# Side chains at the interface of a CheW minibinder

The target is the chemotaxis protein CheW from Clostridium: MNEIRILVFKLNGEYFATDIMEVERILGNVGTTKLPDSPSFLEGIIKYEEEVIPVINLYKKFGFNSCSVDSTNKVIVVKKELGKFGVIVDDVNEVTTVNEEVIDYSSSVATIISKKYIKGIIKEKQNLIILLDLNKVLLEKEEELVFERVE

The starting design is a 66-residue minibinder: DRFWELFKRYWRRFLQAKTRRERERLLREFMEEFRRLAEQVGEGEKEIARRQYAMYVRVLRRLALA

A model of the two together, with the target as the first chain:
């Protein structure tokens, strides 16, 4: 019986999660510095542990209606081979353990490249949780663009 | 859970759909099939079904419009 630990967070009124092993840290109440002429999904940059890292706006990346980033948002710092980046979310709820058997991974067979970041779905009591692979929210070309901006 | 199984089938089809028009069609099909299943449940289950409907439709609608 395999279990995974997931970080549950909220974005645009929906519950999402990611494998906690992909998360380096959760930052609260951070302001981002906006960069000129950047992709719409690049919210800006923040200083993190003597580094400058980009912060990605998932609302814009997923095509949701834009919301103003405010002091209640959180930033999830994602471990990435080429560099760290943040993902701004509405709130971070909890770290919980789920059995992999309750995860419907059928989403991973989707052929649409813009949705490869969706690993699966979980029904937990009265909630639907969308499991994401945060390392796949940026396409390879987008990674180059984003990390060039923080040089 | 019949509603969960129905949703899982449509979730997969949504992720495979290549156009917004196809996703909107799938959403309408899901809503109709969900309503048919909901007519088969007892009174004690209707509020639960209503909440599940709202949740599932909201998620699928966002995928259709994204």
């Amino acid at each position: 019986m395999n279990e995974i630990r997931i970080l549950v967070f909220k974005l645009n009124g929906e519950y999402f999660a990611t494998d906690i092993m992909e998360v380096e840290r959760i930052l609260g109440n951070v302001g981002t510095t906006k960069l000129p002429d950047s992709p719409s999904f690049l919210e800006g940059i923040i200083k993190y542990e003597e580094e400058v890292i980009p912060v990605i706006n998932l609302y814009k990346k997923f095509g949701f209606n834009s919301c103003s980033v405010d002091s209640t948002n959180k930033v999830i710092v994602v471990k990435k081979e080429l560099g760290k980046f943040g993902v701004i979310v509405d709130d971070v709820n909890e770290v919980t353990t789920v059995n992999e058997e309750v995860i419907d991974y059928s989403s991973s067979v989707a052929t649409i490249i813009s949705k490869k970041y969706i690993k699966g779905i979980i029904k937990e009591k009265q909630n639907l949780i969308i499991l994401l692979d945060l390392n796949k929210v940026l396409l390879e070309k987008e990674e180059e663009l984003v990390f060039e901006r923080v040089e | 859970d019949r509603f969960w199984e129905l949703f899982k089938r449509y979730w997969r089809r949504f992720l495979q759909a290549k156009t917004r028009r196809e996703r909107e069609r799938l959403l309408r099909e899901f809503m109709e099939e969900f309503r048919r299943l909901a007519e088969q449940v007892g009174e004690g289950e209707k509020e639960i079904a209503r909440r599940q409907y709202a949740m599932y439709v909201r998620v699928l609608r966002r995928l259709a419009l994204a």

The site on CheW centres on strands carrying the hydrophobic residues Ile121, Leu128 and Ile130, along with the charged Glu14 and Lys123. Neighbouring loops and a short helical stretch complete it. The binder meets this surface with helices 1 and 3.

Every structure and outcome here is computed, and none comes from an experiment. Each variant makes one replacement in the working design, meaning the best design so far, and is compared with it.

## Helix 3 and the target's charged residues

Q: Binder Gln52, on helix 3, just grazes target Lys123. What does Q52E do?

A: Predicted binding is essentially unchanged, and the working design keeps Gln52. The glutamate forms a salt bridge with Lys123, while binder Trp11 loses a hydrogen bond to target Ser107. The two changes may offset each other, or the new charge pair may simply be worth little.

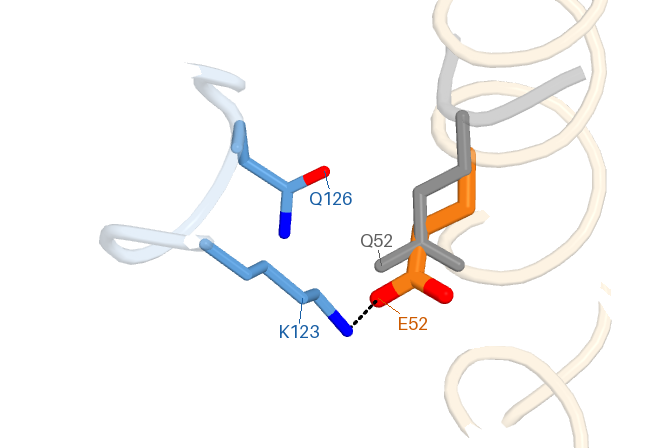
Q52E beside target Lys123 and Gln126, with the old side chain in gray, the new one in orange and target residues in blue. Each close-up shows one of several predicted models, with close polar atoms joined by dashes; the text counts only contacts that most of the models share.

Q: Binder Arg58, also on helix 3, lies against target Glu14 and forms a salt bridge with it. How does R58L fare?

A: Predicted binding is reduced, and the binder cannot be placed reliably on the target. Leucine has no charge to pair with Glu14, which probably explains the loss.

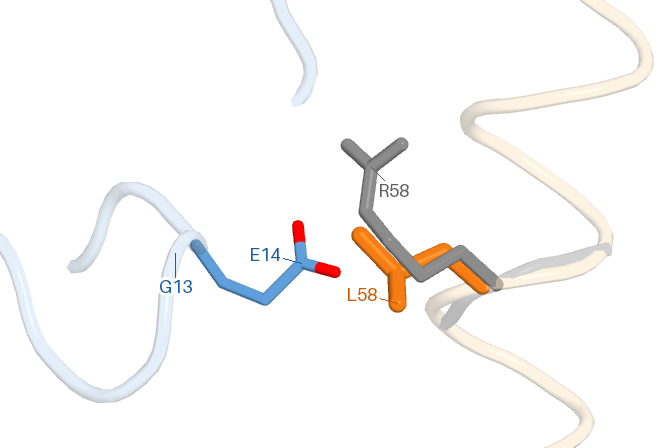
R58L overlaid on the earlier design's pose, near target Gly13 and Glu14.

## Helix 1 and the loop after it

Q: Binder Lys18 sits in a loop, in faint contact with target Thr111. What follows from reversing its charge with K18E?

A: The modelled interface improves, and Glu18 joins the working design. It only brushes target Ile112, so the contacts do not explain the gain.

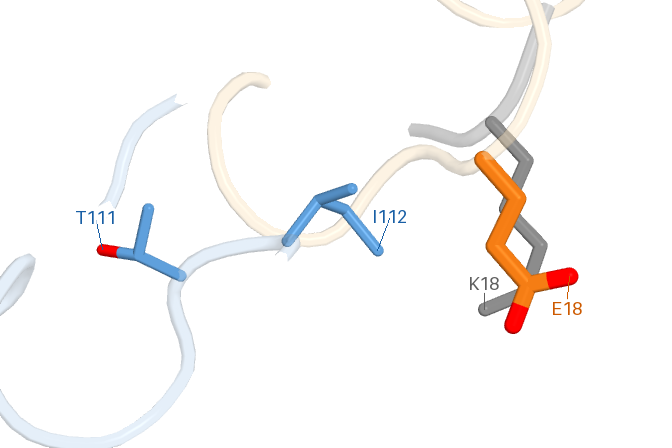
K18E with target Thr111 and Ile112.

Q: On helix 1, binder Trp11 rests against target Ile118, Ile121 and Ile130. What happens with W11V?

A: Predicted binding is greatly reduced, and no dependable arrangement of the complex emerges. Valine is hydrophobic too, but is likely far too small to span these isoleucines as the indole ring does.

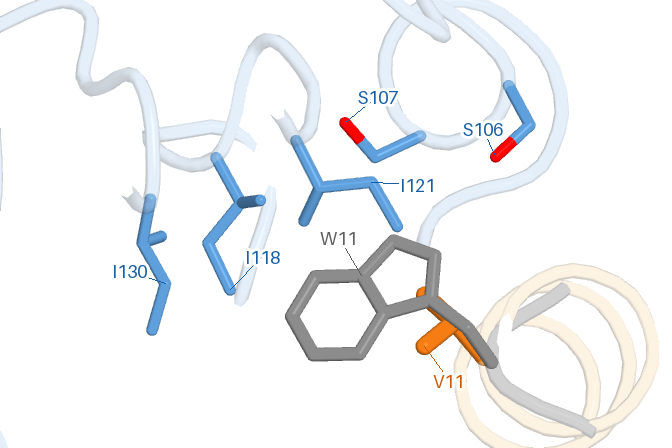
W11V overlaid on the earlier pose, with target Ser106, Ser107, Ile118, Ile121 and Ile130.

## The rim of the interface

Q: Binder Gln52 now lightly touches target Lys123 and Gln126. What is the effect of Q52F?

A: The modelled interface deteriorates sharply, leaving the binder's position uncertain. Since glutamine and glutamate perform alike here, a bulky nonpolar ring seems a poor match for these polar neighbours.

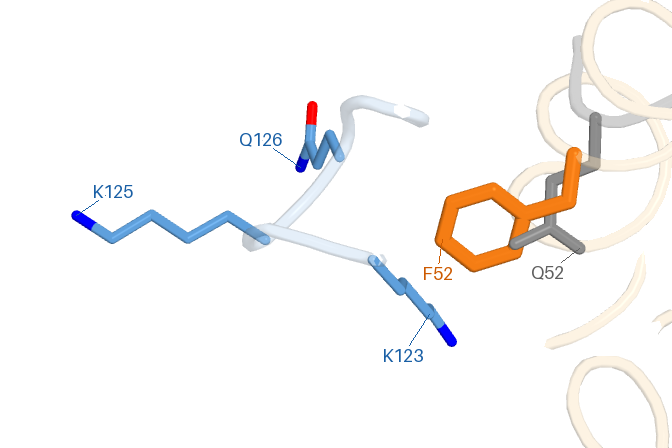
Q52F near target Lys123, Lys125 and Gln126.

Q: Binder Gln16, on helix 1, leans on target Ala110. How does Q16W compare?

A: This variant has reduced predicted binding. Tryptophan meets the same alanine and finds no further partner for its large ring, though the contacts give no clear reason for the decline.

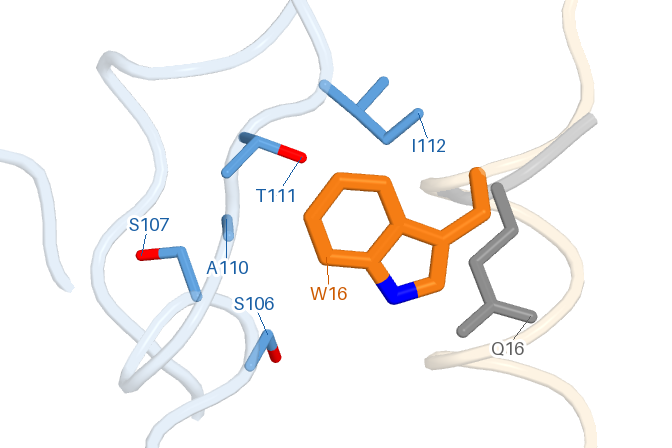
Q16W with target Ser106, Ser107, Ala110, Thr111 and Ile112.

Q: Binder Ile48, on helix 3, scarcely reaches target Gln126. What comes of I48E?

A: Predicted binding is improved, and the replacement is carried forward. Glu48 itself still only skims Gln126, but binder Arg51 now rests on that residue and binder Gln52 hydrogen-bonds to target Lys123. Binder Leu15 also shifts from target Ser107 to Ser106. Glutamate may suit this polar edge better than isoleucine and help position its neighbours along the helix.

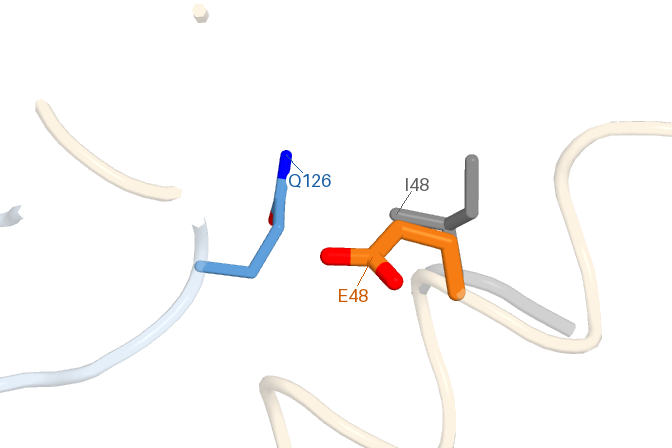
I48E beside target Gln126.

## The hydrophobic strand surface

Q: Binder Phe7, on helix 1, covers target Ile121 and Leu128. What does F7R change?

A: There is a large reduction in predicted binding, with no trustworthy placement of the binder. The likely cause is a charged group facing hydrocarbon side chains that cannot compensate for the water it must shed.

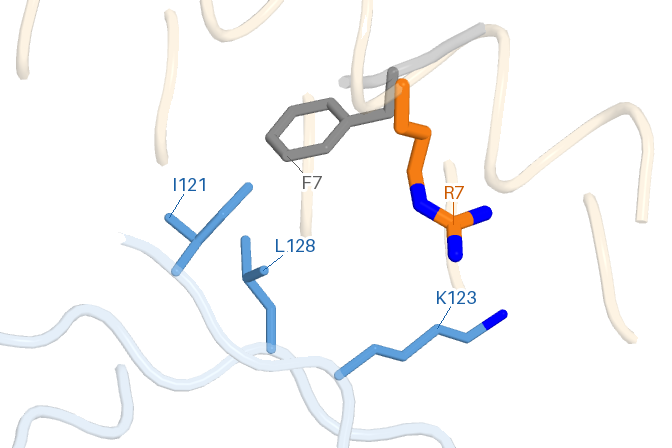
F7R overlaid on the earlier pose, with target Ile121, Lys123 and Leu128.

Q: One helical turn away, binder Trp4 lies across target Ile121, Lys123 and Leu128. How does W4Q turn out?

A: The modelled interface deteriorates severely, and the binding geometry becomes unclear. A small polar amide presumably cannot replace the broad nonpolar face of tryptophan.

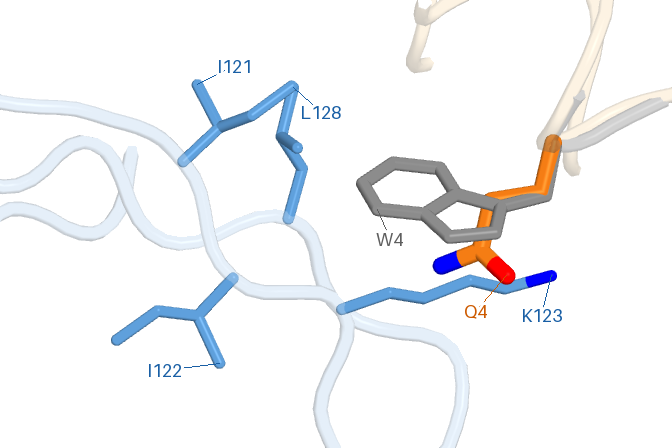
W4Q overlaid on the earlier pose, with target Ile121, Ile122, Lys123 and Leu128.

Q: From helix 3, binder Met55 presses against target Asn127 and Leu128. What is the result of M55S?

A: Predicted binding is reduced. Serine makes only glancing contact with target Glu14 and Leu128. Binder Val59 gains a contact with target Ile130, but binder Arg51 leaves target Gln126 and binder Gln52 loses its hydrogen bond to target Lys123. Methionine's length probably fills space that serine leaves open, helping to seat the helix.

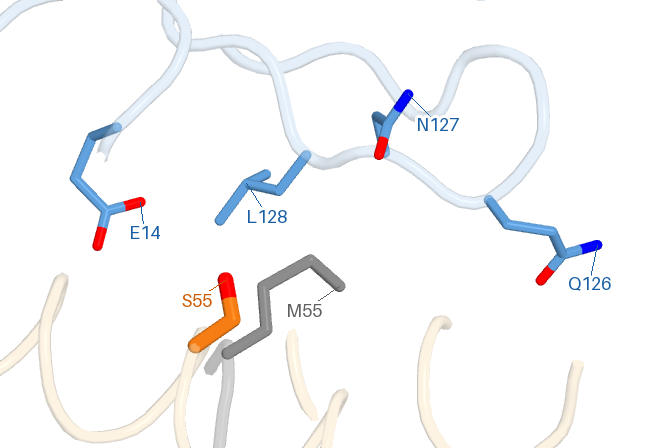
M55S with target Glu14, Gln126, Asn127 and Leu128.

Q: What if F7I puts an aliphatic side chain where binder Phe7 meets target Ile121 and Leu128?

A: Predicted binding is again strongly reduced, and the complex has no well-defined arrangement. Hydrophobicity alone appears insufficient, as isoleucine lacks the ring's reach and flat face.

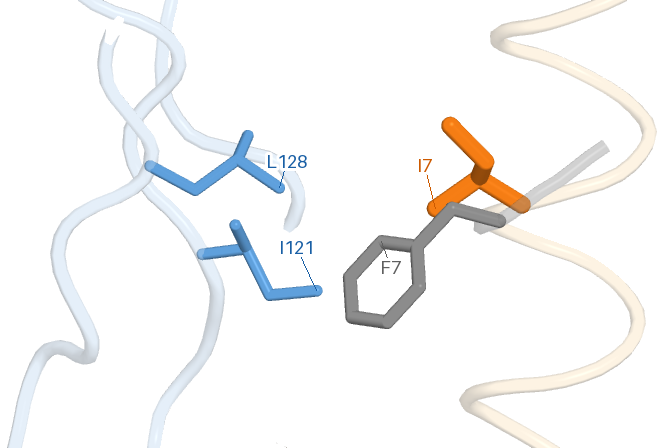
F7I against target Ile121 and Leu128.

Q: How does F7V fare at that same contact with target Ile121 and Leu128?

A: The modelled interface deteriorates greatly, and where the binder sits is in doubt. Taken together, arginine, isoleucine and valine suggest that this position needs a side chain that is both large and nonpolar, perhaps specifically aromatic.

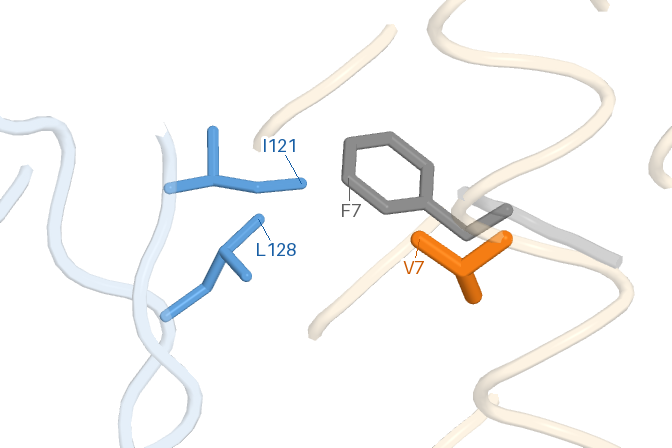
F7V against target Ile121 and Leu128.

Q: Binder Trp4 still contacts target Ile121, Lys123 and Leu128. What does W4K do?

A: It greatly reduces predicted binding and yields no reliable pose. Lysine could be repelled by target Lys123, but neutral glutamine also does badly, so losing the indole ring is the likelier common cause.

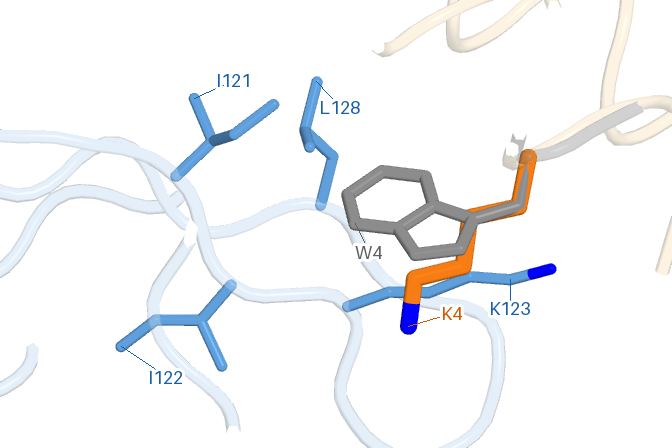
W4K overlaid on the earlier pose, with target Ile121, Ile122, Lys123 and Leu128.

Q: In the working design, binder Trp11 nestles against target Ile118 and Ile121. What follows from W11D?

A: Predicted binding is much reduced, and the binder's placement is unresolved. Aspartate is short, as valine is, and also brings a charge to a nonpolar patch. Both variants point to a need for broad hydrophobic coverage.

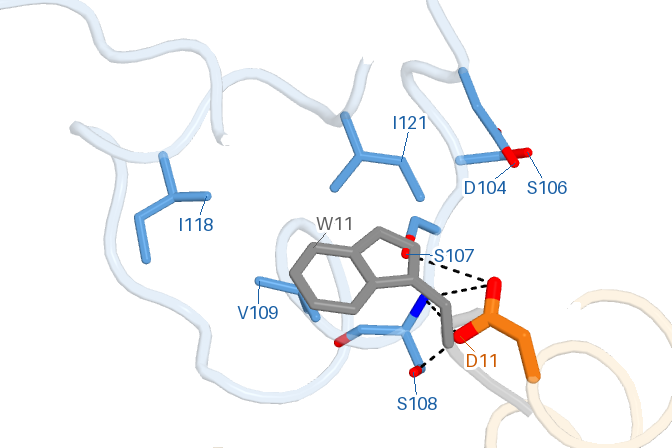
W11D with target Asp104, Ser106 through Val109, Ile118 and Ile121.

## The C-terminal part of helix 3

Q: Binder Ala64 has no consistent contact with the target. What happens with A64F?

A: The modelled interface improves greatly, and the working design takes on the phenylalanine. Its ring lies against target Lys115. Other contacts appear as well: binder Leu15 with target Ile118, binder Val59 with target Glu14, and binder Leu63 with the target's own Phe64. The ring probably uses the hydrocarbon stem of the lysine, out of alanine's reach, and may settle both helices more closely onto the site.

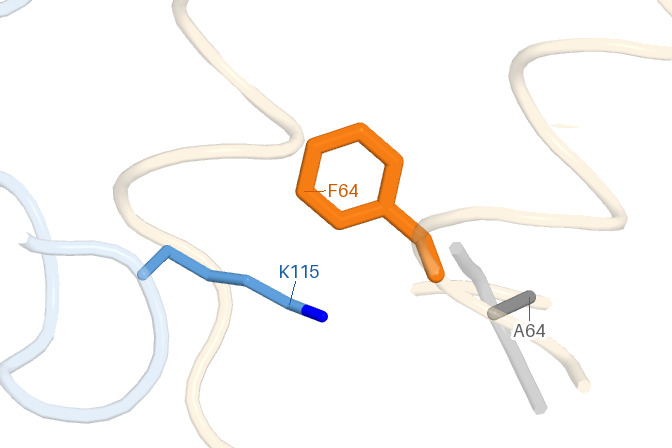
A64F beside target Lys115.

Q: Binder Arg58 retains its close contact and salt bridge with target Glu14. How does R58Y compare?

A: Predicted binding is reduced by a wide margin, with no convincing placement of the binder, so Arg58 stays. Tyrosine offers bulk and a hydroxyl group but, like leucine, no positive charge. Both results suggest that the pairing with Glu14 matters.

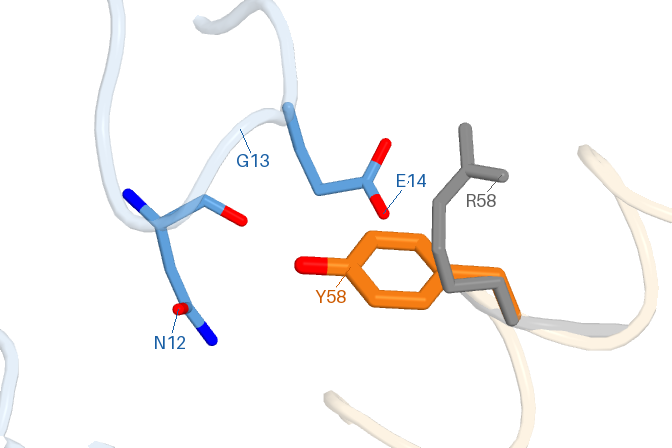
R58Y overlaid on the earlier pose, near target Asn12, Gly13 and Glu14.

## The whole interface

The best design overall carries K18E+I48E+A64F: DRFWELFKRYWRRFLQAETRRERERLLREFMEEFRRLAEQVGEGEKEEARRQYAMYVRVLRRLFLA

Its predicted binding is greatly improved over the starting design, and its interface is modelled with confidence.

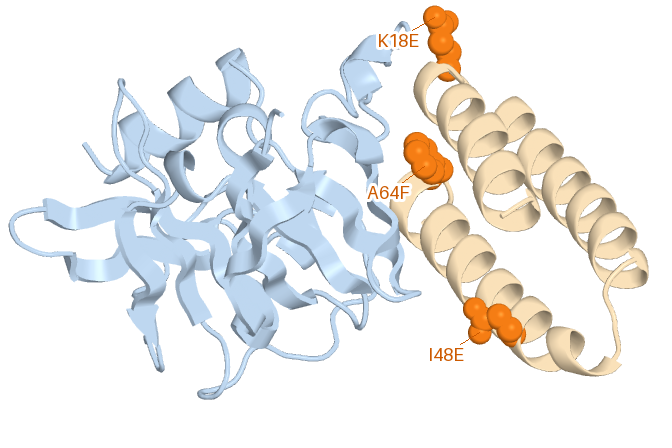
The final complex, with the target in pale blue, the binder in pale orange and side chains that differ from the start as orange spheres.

The predictions favor a row of large aromatic residues on binder helix 1, Trp4, Phe7 and Trp11, over target Ile118, Ile121, Leu128 and Ile130. Every replacement tried at these positions, whether aliphatic, polar or charged, carries a heavy predicted cost. Further along that helix, binder Leu15 extends the nonpolar contact and makes a backbone hydrogen bond with target Ile112, though no variant tests it.

On helix 3, they favor a long nonpolar side chain such as Met55 against target Leu128, a positive Arg58 facing target Glu14, and phenylalanine at position 64 to reach target Lys115. Binder Arg62 also pairs with Glu14, and binder Leu63 meets target Phe16, Phe64 and Ile130, but neither is varied.

At the rim, the predictions favor glutamate at binder positions 18 and 48, despite little direct contact, and accept glutamine or glutamate at 52. They argue against adding bulky rings at 16 or 52, shortening Met55 to serine, removing the charge at 58, or giving up any of the aromatic row on helix 1.